# Varying an antibody against All7137

An isoleucine wedged between two arginines marked the site on All7137, a protein from Nostocaceae. It sat in a loop beside helices that offered both charged and nonpolar side chains to the binder, an antibody Fv. All structures and binding effects described here were computed rather than measured, and could be mistaken.

Target sequence: MIAWRLNEIMAKKRIRNKDLAAALGIDENSVHRLRRTDEMPRLTAERLNGLCIALECQPGDLIVFIPDDDTNSTITGDKPNKPKPIPVKEYLKSKVEKSQAEDIAA

Starting heavy and light chains: VH: QVQLVQSGAEVKKPGSSVKVSCKASGYTRKLYIMSWVRQAPGQGLEWIGGINTLFDITNYNAKFQGRVTITVDKSTTTAYMELSSLRSEDTAVYFCARGPLILRERGEIVWGQGTTVTVSS VL: DIQMTQSPSSLSASVGDRVTITCKASQSIDDDLAWYQQKPGKAPKFLIYAASSRASGVPDRFSGSGSGTDFTLTISSLQPEDFATYFCQQYDSLPPTFGQGTKLEIK

The two are predicted to dock like this:
Amino acid sequence: MIAWRLNEIMAKKRIRNKDLAAALGIDENSVHRLRRTDEMPRLTAERLNGLCIALECQPGDLIVFIPDDDTNSTITGDKPNKPKPIPVKEYLKSKVEKSQAEDIAA
Amino acid sequence: QVQLVQSGAEVKKPGSSVKVSCKASGYTRKLYIMSWVRQAPGQGLEWIGGINTLFDITNYNAKFQGRVTITVDKSTTTAYMELSSLRSEDTAVYFCARGPLILRERGEIVWGQGTTVTVSS
Amino acid sequence: DIQMTQSPSSLSASVGDRVTITCKASQSIDDDLAWYQQKPGKAPKFLIYAASSRASGVPDRFSGSGSGTDFTLTISSLQPEDFATYFCQQYDSLPPTFGQGTKLEIK
Repeated sequence: MIAWRLNEIMAKKRIRNKDLAAALGIDENSVHRLRRTDEMPRLTAERLNGLCIALECQPGDLIVFIPDDDTNSTITGDKPNKPKPIPVKEYLKSKVEKSQAEDIAA
Repeated sequence: QVQLVQSGAEVKKPGSSVKVSCKASGYTRKLYIMSWVRQAPGQGLEWIGGINTLFDITNYNAKFQGRVTITVDKSTTTAYMELSSLRSEDTAVYFCARGPLILRERGEIVWGQGTTVTVSS
Repeated sequence: DIQMTQSPSSLSASVGDRVTITCKASQSIDDDLAWYQQKPGKAPKFLIYAASSRASGVPDRFSGSGSGTDFTLTISSLQPEDFATYFCQQYDSLPPTFGQGTKLEIK
């Protein structure tokens, strides 16, 4: 699963909603929605870039992959017969991706 | 060590405009808040406006809305403040000040040396 | 606009003295208060942010306190280089506003 850690980082740095709102040019309600730990927001590259700049952090500080418990033994059980993942370039070629810019307006 | 160097003193007639520059020298961050503050002779400090360079968001003191324009040329690391329709009460020292996007996270503000603008007939 | 009122307007003190300057906001500004030092003919120098946090390179004899509407700047042992005018500034709401200044003179 993907853990969204904005709330934790802001709390550790003692950064308030109004501080981040001013830095990103959005309202405090939008920051409150971004901080919800029970629902990772849709993020544009622009939004993620702004968060990393304002909070002086890396994307991996905000977005953490936590493997399922059933797959925790995958490293020790890595066998030669496991299928290889499809290369990203080949995957994108087989799929029409619609351009959507998520704009978090005030 | 960032230094902010402002353009030289100006003498202006009422009704004209002035454009003050503020250039960062030394190592500088690309993203910041640049503010403009003025000080009339023997008086306190007054905020004119500022720009958040992350998204080029400007804010102006309502007192100056319609007369002031704040811009940044990121390629030259130079901020500008242009004040139009000058009056004698606009006679002041004009300062630029640069701070972080979030002051609580990084408590650093650097000031320019000031630019004296004199408005007289 | 939020009015910032400083007290006293001026004071005289000797090297080694403890001095206190106050700043009062016309409404609550939480702890969004900064202090600046300004010497004649110079730009302001950033001292304190968030009411009590010292800016980088500021000596520990400078301390700030308060929240809400009432704030203080304290210099615990006055040095010759501390002769200056001191300003508070709120940055809770636009427009940010400054106090009228407190001139600190050496006896």

Numbering is sequential along each chain, not by an antibody scheme. Binder residues are labelled heavy or light, and the parent is the best design at each step.

## 1. Heavy positions 54 and 55

The first step changed L to R at position 54 and F to Y at position 55, both in CDR-H2. Heavy L54 had rested on target G50, and heavy F55 on target L24 and E46. Predicted binding trailed far behind that of the parent, which was kept.

The variant could not be placed reliably on the target. A charge and a hydroxyl may have been costly to bury against this largely nonpolar patch, but their effects could not be separated.

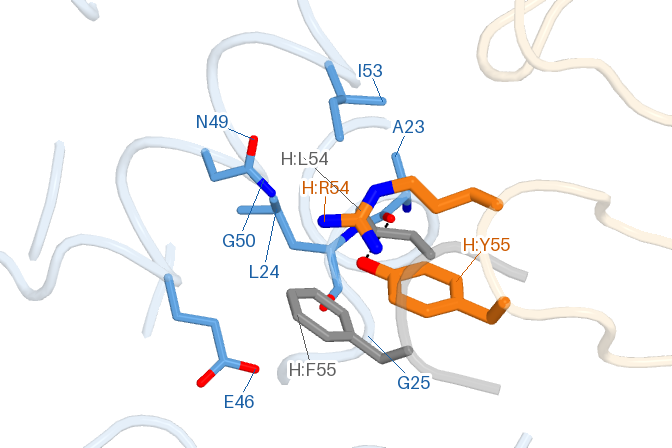
Heavy L to R at position 54 and F to Y at position 55, with old side chains gray, new ones orange and target residues, including L24, E46 and G50, blue. Here and below, any dashes link polar atoms that lie close in one sampled model; the text follows the consensus of the predictions, so the two can differ.

## 2. Heavy position 104 and light position 30

This step combined R to W at heavy position 104 (CDR-H3) with D to Q at light position 30 (CDR-L1). The arginine had formed a salt bridge with target D19 while lying against the like-charged target R16, and the aspartate had paired with target K18. Predicted affinity went sharply down, and the parent stayed.

No dependable pose emerged. Lost charge pairing was a plausible cause, as was the bulk of tryptophan, though neither change was tested alone.

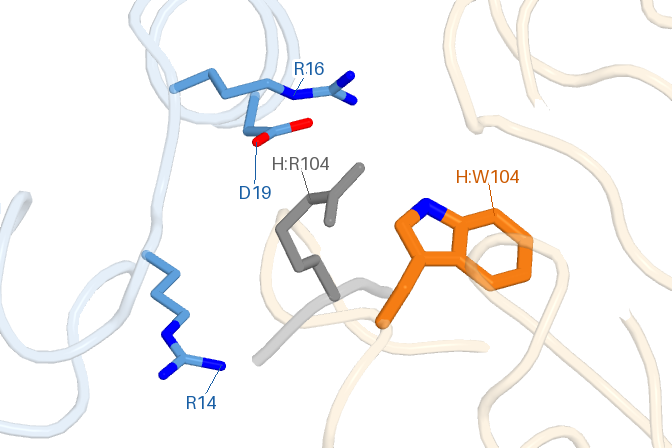
Heavy R to W at position 104, overlaid on the parent's pose near target R14, R16 and D19.

## 3. Heavy position 105

In CDR-H3, heavy E105 formed a salt bridge with target K13 and touched target I15, L55 and the like-charged E56. Introducing E to R at position 105 left predicted affinity about the same, and the change was not kept.

The pose shifted, setting the arginine against target I15 and K13. Heavy I102 lost contact with target L20, and heavy R104 stopped packing against target R16. Reversing the charge probably traded one repulsion for another.

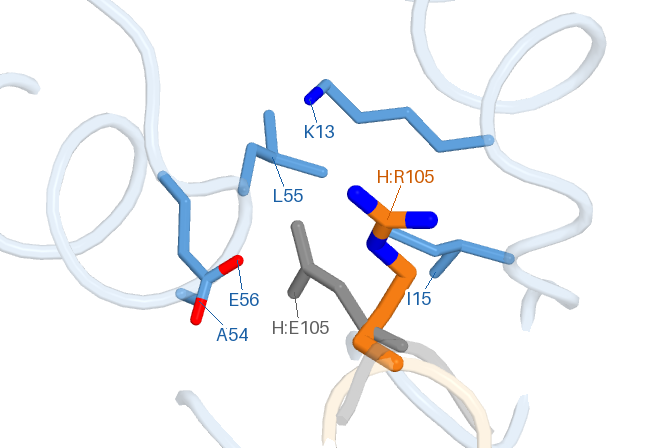
Heavy E to R at position 105, with target K13, I15, L55 and E56.

## 4. Light position 94

Light L94, in CDR-L3, had no persistent contact with the target. Changing L to T at position 94 was neutral for predicted binding, so the parent remained.

Threonine did not engage the target either, which probably explained the tolerance. Elsewhere, heavy L54 slipped off target G50.

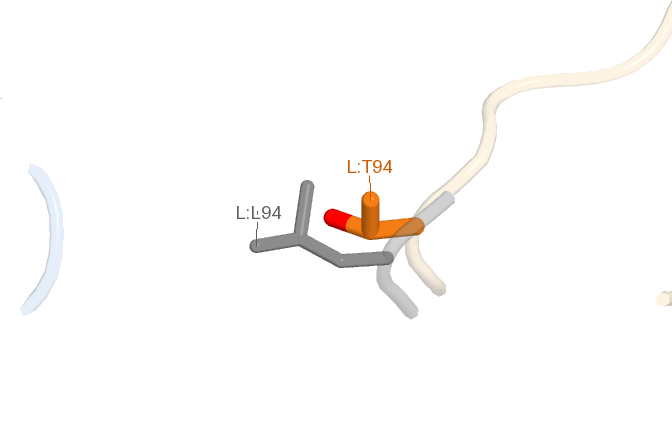
Light L to T at position 94, with no target residue near enough to draw.

## 5. Heavy position 105

Next came E to V at position 105, replacing the glutamate that paired with target K13 and lay against target I15, L55 and E56. Predicted binding surpassed that of the parent, and the variant took its place.

Valine kept the packing without the salt bridge. In a shifted pose, heavy R29 paired with target E56, while heavy L54 left target G50 and heavy F55 left target E46. Glutamate and arginine had each faced a like charge here, so a compact, neutral side chain seemed to suit a spot between opposite charges.

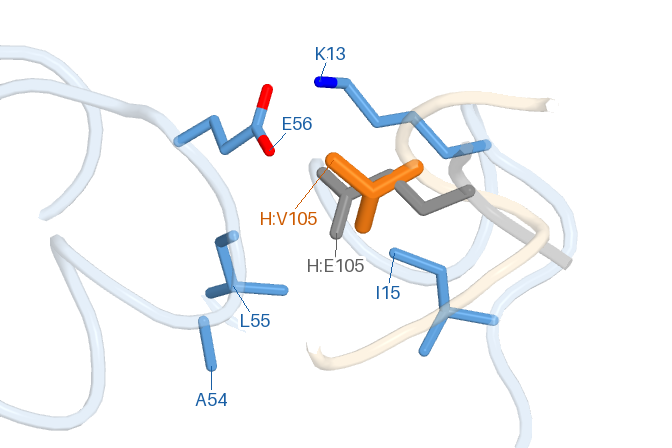
Heavy E to V at position 105, with target K13, I15, L55 and E56.

## 6. Heavy position 30

The change of K to P at position 30 replaced a CDR-H1 lysine with no settled target partner. Predicted affinity came out flat, and the lysine stayed.

Proline found no partner either. The loop apparently tolerated both the lost charge and a more constrained backbone.

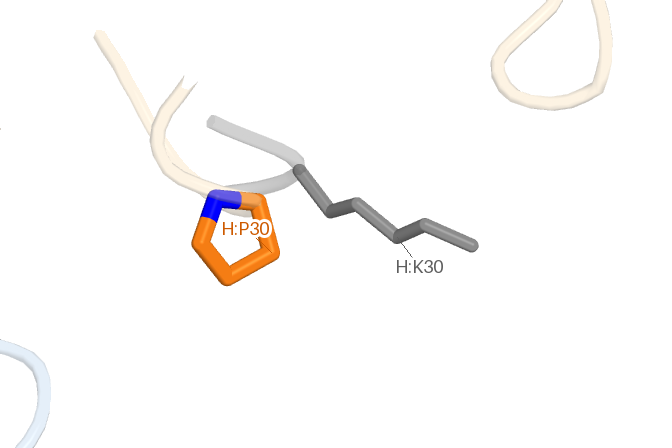
Heavy K to P at position 30, with no target residue close enough to show.

## 7. Heavy position 55

Heavy F55 now leaned on target L24. Introducing F to W at position 55 kept the expected affinity about level, and the parent was retained.

Tryptophan held that contact and hydrogen-bonded to the backbone of target A23. Hydrogen bonds also appeared from the heavy V105 backbone to target K13, and from light S53 to target R14. They brought no evident gain, perhaps because they merely replaced bonds to water.

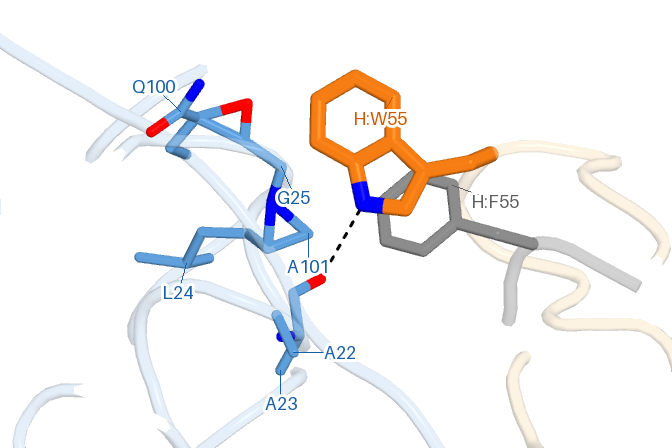
Heavy F to W at position 55, near target A22, A23, L24 and G25.

## 8. Heavy position 31

Heavy L31, in CDR-H1, pressed against target I53 on a helix. Changing L to G at position 31 helped predicted binding greatly, and this variant became the parent.

Glycine only grazed target I53, and the pose moved. The contacts alone did not explain the gain. Leucine may have hindered a better seating of the antibody, or glycine may have allowed a more favorable loop shape.

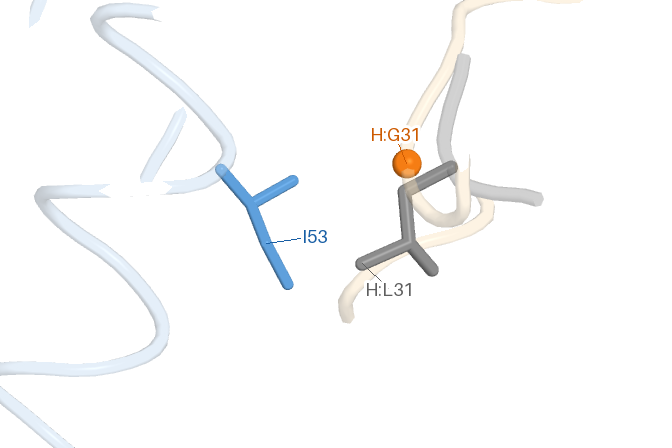
Heavy L to G at position 31 beside target I53, with the old binder overlaid on the new pose.

## 9. Heavy position 55 and light position 93

This step joined F to M at heavy position 55 with S to T at light position 93 (CDR-L3). The phenylalanine had touched target L24, while the serine had no lasting contact. Computed binding exceeded the parent's, and both changes were carried forward.

Methionine still lay on target L24, and threonine remained unengaged. A flexible side chain may have fitted that leucine better than an aromatic ring, but an indirect contribution from threonine could not be excluded.

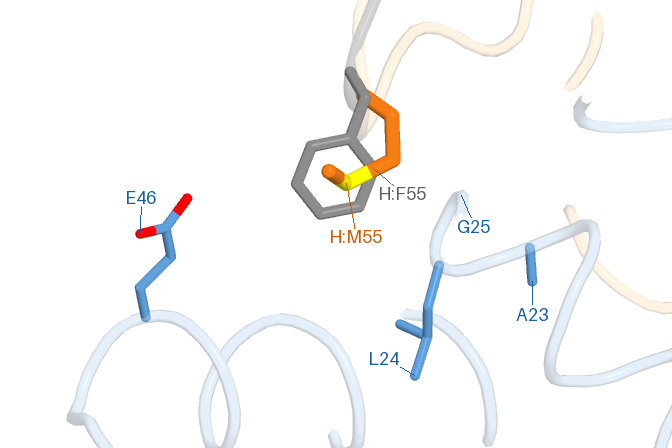
Heavy F to M at position 55, with target A23, L24, G25 and E46.

## 10. Heavy position 29

The change of R to K at position 29 altered the CDR-H1 residue that both touched target E56 and formed a salt bridge with it. Predicted affinity registered no clear movement, so arginine was kept.

The pose shifted, and lysine retained the packing but not the bridge. That pairing probably contributed little on balance.

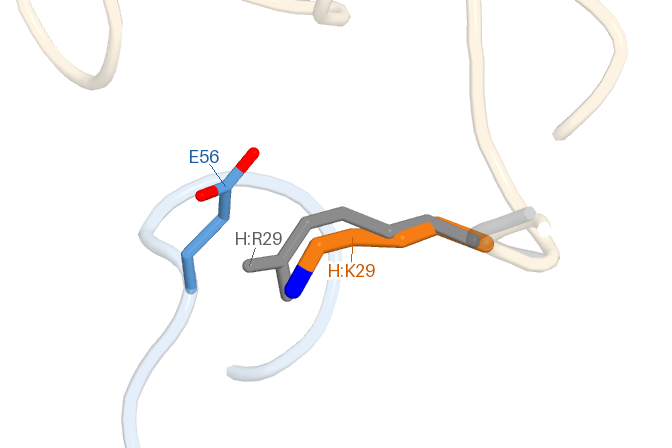
Heavy R to K at position 29, beside target E56.

## 11. Heavy position 50

Heavy G50, in CDR-H2, made no consistent target contact. Introducing G to A at position 50 roughly preserved the modelled affinity, and the parent stood.

Alanine gained no contact, although the pose moved. There seemed to be room for a methyl group but no reward for it.

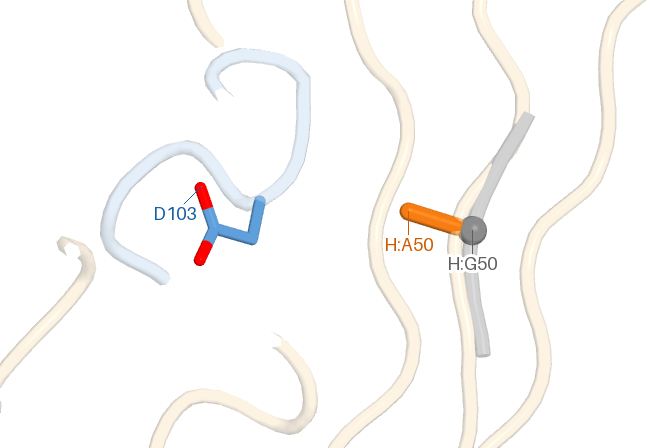
Heavy G to A at position 50, with target D103.

## 12. Heavy position 54 and light position 91

Here L to K at heavy position 54 accompanied Y to H at light position 91 (CDR-L3). In this parent, the leucine covered target G50 and I53, and the tyrosine met target I104 in the C-terminal tail. The pair hurt predicted binding and was dropped.

In an altered pose, lysine kept only target I53, and histidine touched target A105 instead. As in step 1, a positive charge may have suited the nonpolar helix surface poorly, but both times a second change could have been responsible.

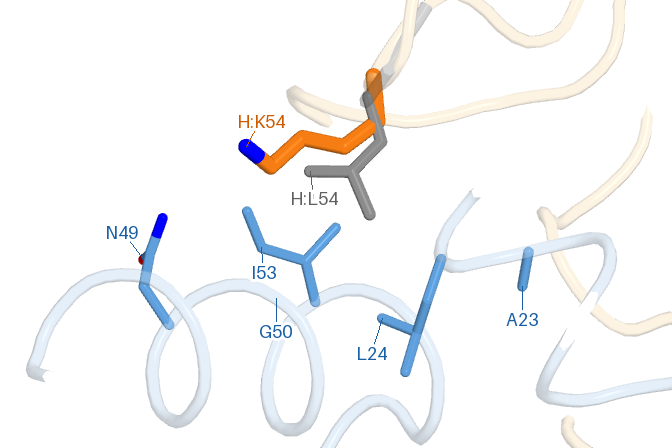
Heavy L to K at position 54, near target L24, N49, G50 and I53.

## 13. Heavy position 102

This step changed I to W at position 102, where the CDR-H3 isoleucine nestled among target I15, D19, L20, A23 and A54. Predicted binding fell far short of the parent's, and isoleucine stayed.

No trustworthy pose was obtained. The large, rigid ring probably could not fit this mostly nonpolar pocket between the target's loop and helices.

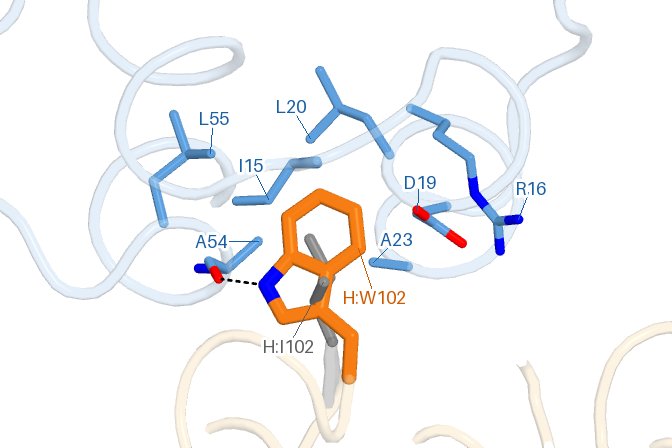
Heavy I to W at position 102, among target I15, D19, L20, A23 and A54.

## 14. Heavy position 99

At the base of CDR-H3, G to R at position 99 replaced a residue with no stable target contact. The affinity prediction read about level, and the parent was unchanged.

The pose adjusted, but arginine formed no lasting interaction. Its long side chain was presumably accommodated away from the target.

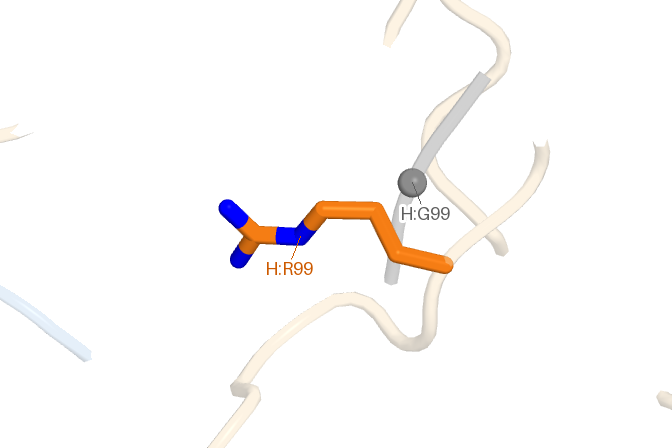
Heavy G to R at position 99, with no target residue within drawing range.

## 15. Light position 92

Light D92, in CDR-L3, formed a salt bridge with target K18. Introducing D to R at position 92 made little difference to predicted affinity, and aspartate was retained.

Arginine sat near the positive target R16 and K18. Heavy R104 also lost its bridge to target D19, and heavy L54 its contact with target G50. These contacts did not explain the tolerance, though light D30 and D32 may have been sufficient partners for target K18.

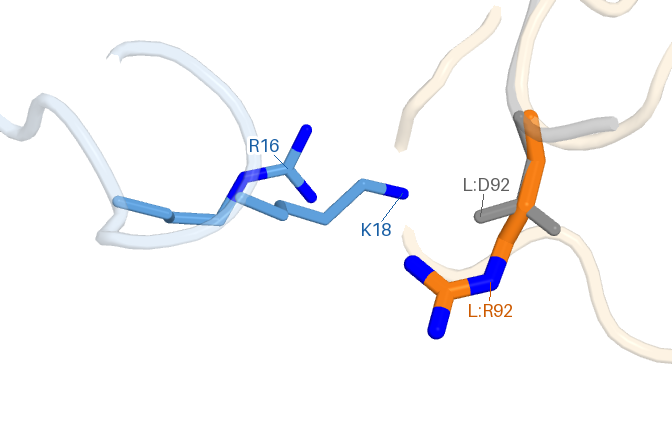
Light D to R at position 92, with target R16 and K18.

## 16. Heavy position 33

Heavy I33, in CDR-H1, lay against target D103 in the tail. Changing I to M at position 33 neither helped nor hurt predicted binding appreciably, and the change was not adopted.

Methionine lost that contact, while heavy K30 reached target I53. The loss and gain may have cancelled, or both may have been minor.

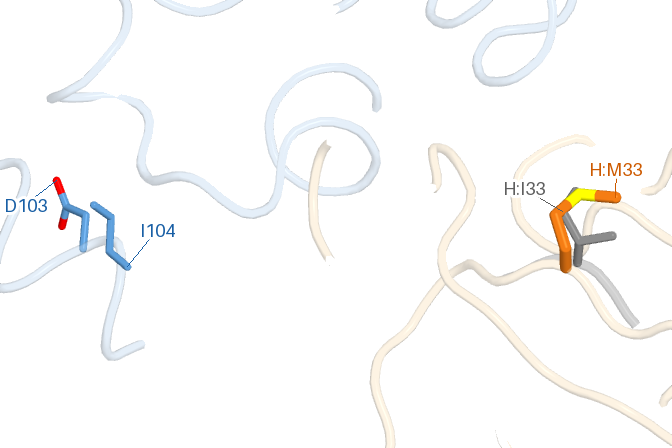
Heavy I to M at position 33, with target D103 and I104.

## The resulting design and what the target favored

The best design came from step 9, with predicted binding far better than that of the start. Its heavy chain carried L to G at position 31, F to M at position 55 and E to V at position 105, and its light chain S to T at position 93.

Final sequences: VH: QVQLVQSGAEVKKPGSSVKVSCKASGYTRKGYIMSWVRQAPGQGLEWIGGINTLMDITNYNAKFQGRVTITVDKSTTTAYMELSSLRSEDTAVYFCARGPLILRVRGEIVWGQGTTVTVSS VL: DIQMTQSPSSLSASVGDRVTITCKASQSIDDDLAWYQQKPGKAPKFLIYAASSRASGVPDRFSGSGSGTDFTLTISSLQPEDFATYFCQQYDTLPPTFGQGTKLEIK

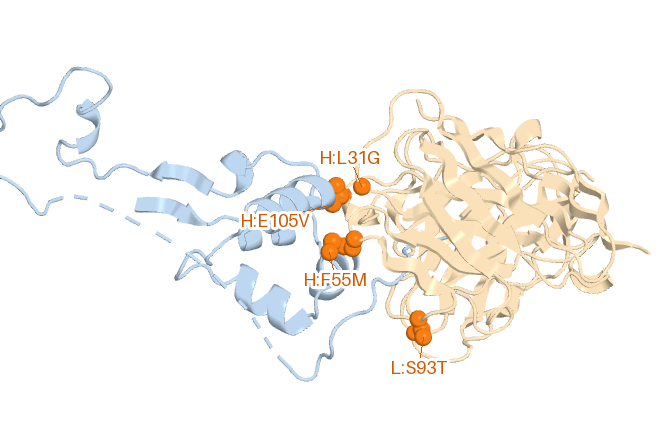
The whole final complex, with the target pale blue, the binder pale orange and side chains that differ from the start as orange spheres.

The predictions favored a nonpolar core of moderately sized side chains. Heavy I102 filled the pocket beside target I15, heavy V105 lay on target I15, L55 and E56, and heavy L54 and M55 covered target G50, I53 and L24. The clearest single preferences were glycine over leucine at heavy 31, and valine over either charged residue tried at heavy 105.

Around that core, the favored model matched polar groups. Light D30, D31, D32 and D92 faced the basic patch of target R16 and K18. Heavy R104 paired with target D19, heavy R29 and R106 paired with target E56, and heavy N52 hydrogen-bonded to the backbone of target A22 and A23. The bridges from heavy 29 and light 92 each appeared dispensable.

The predictions argued most directly against tryptophan at heavy 102. Less certainly, because those changes came in pairs, they also favored keeping positive charge out of heavy 54, and retaining arginine at heavy 104 together with aspartate at light 30.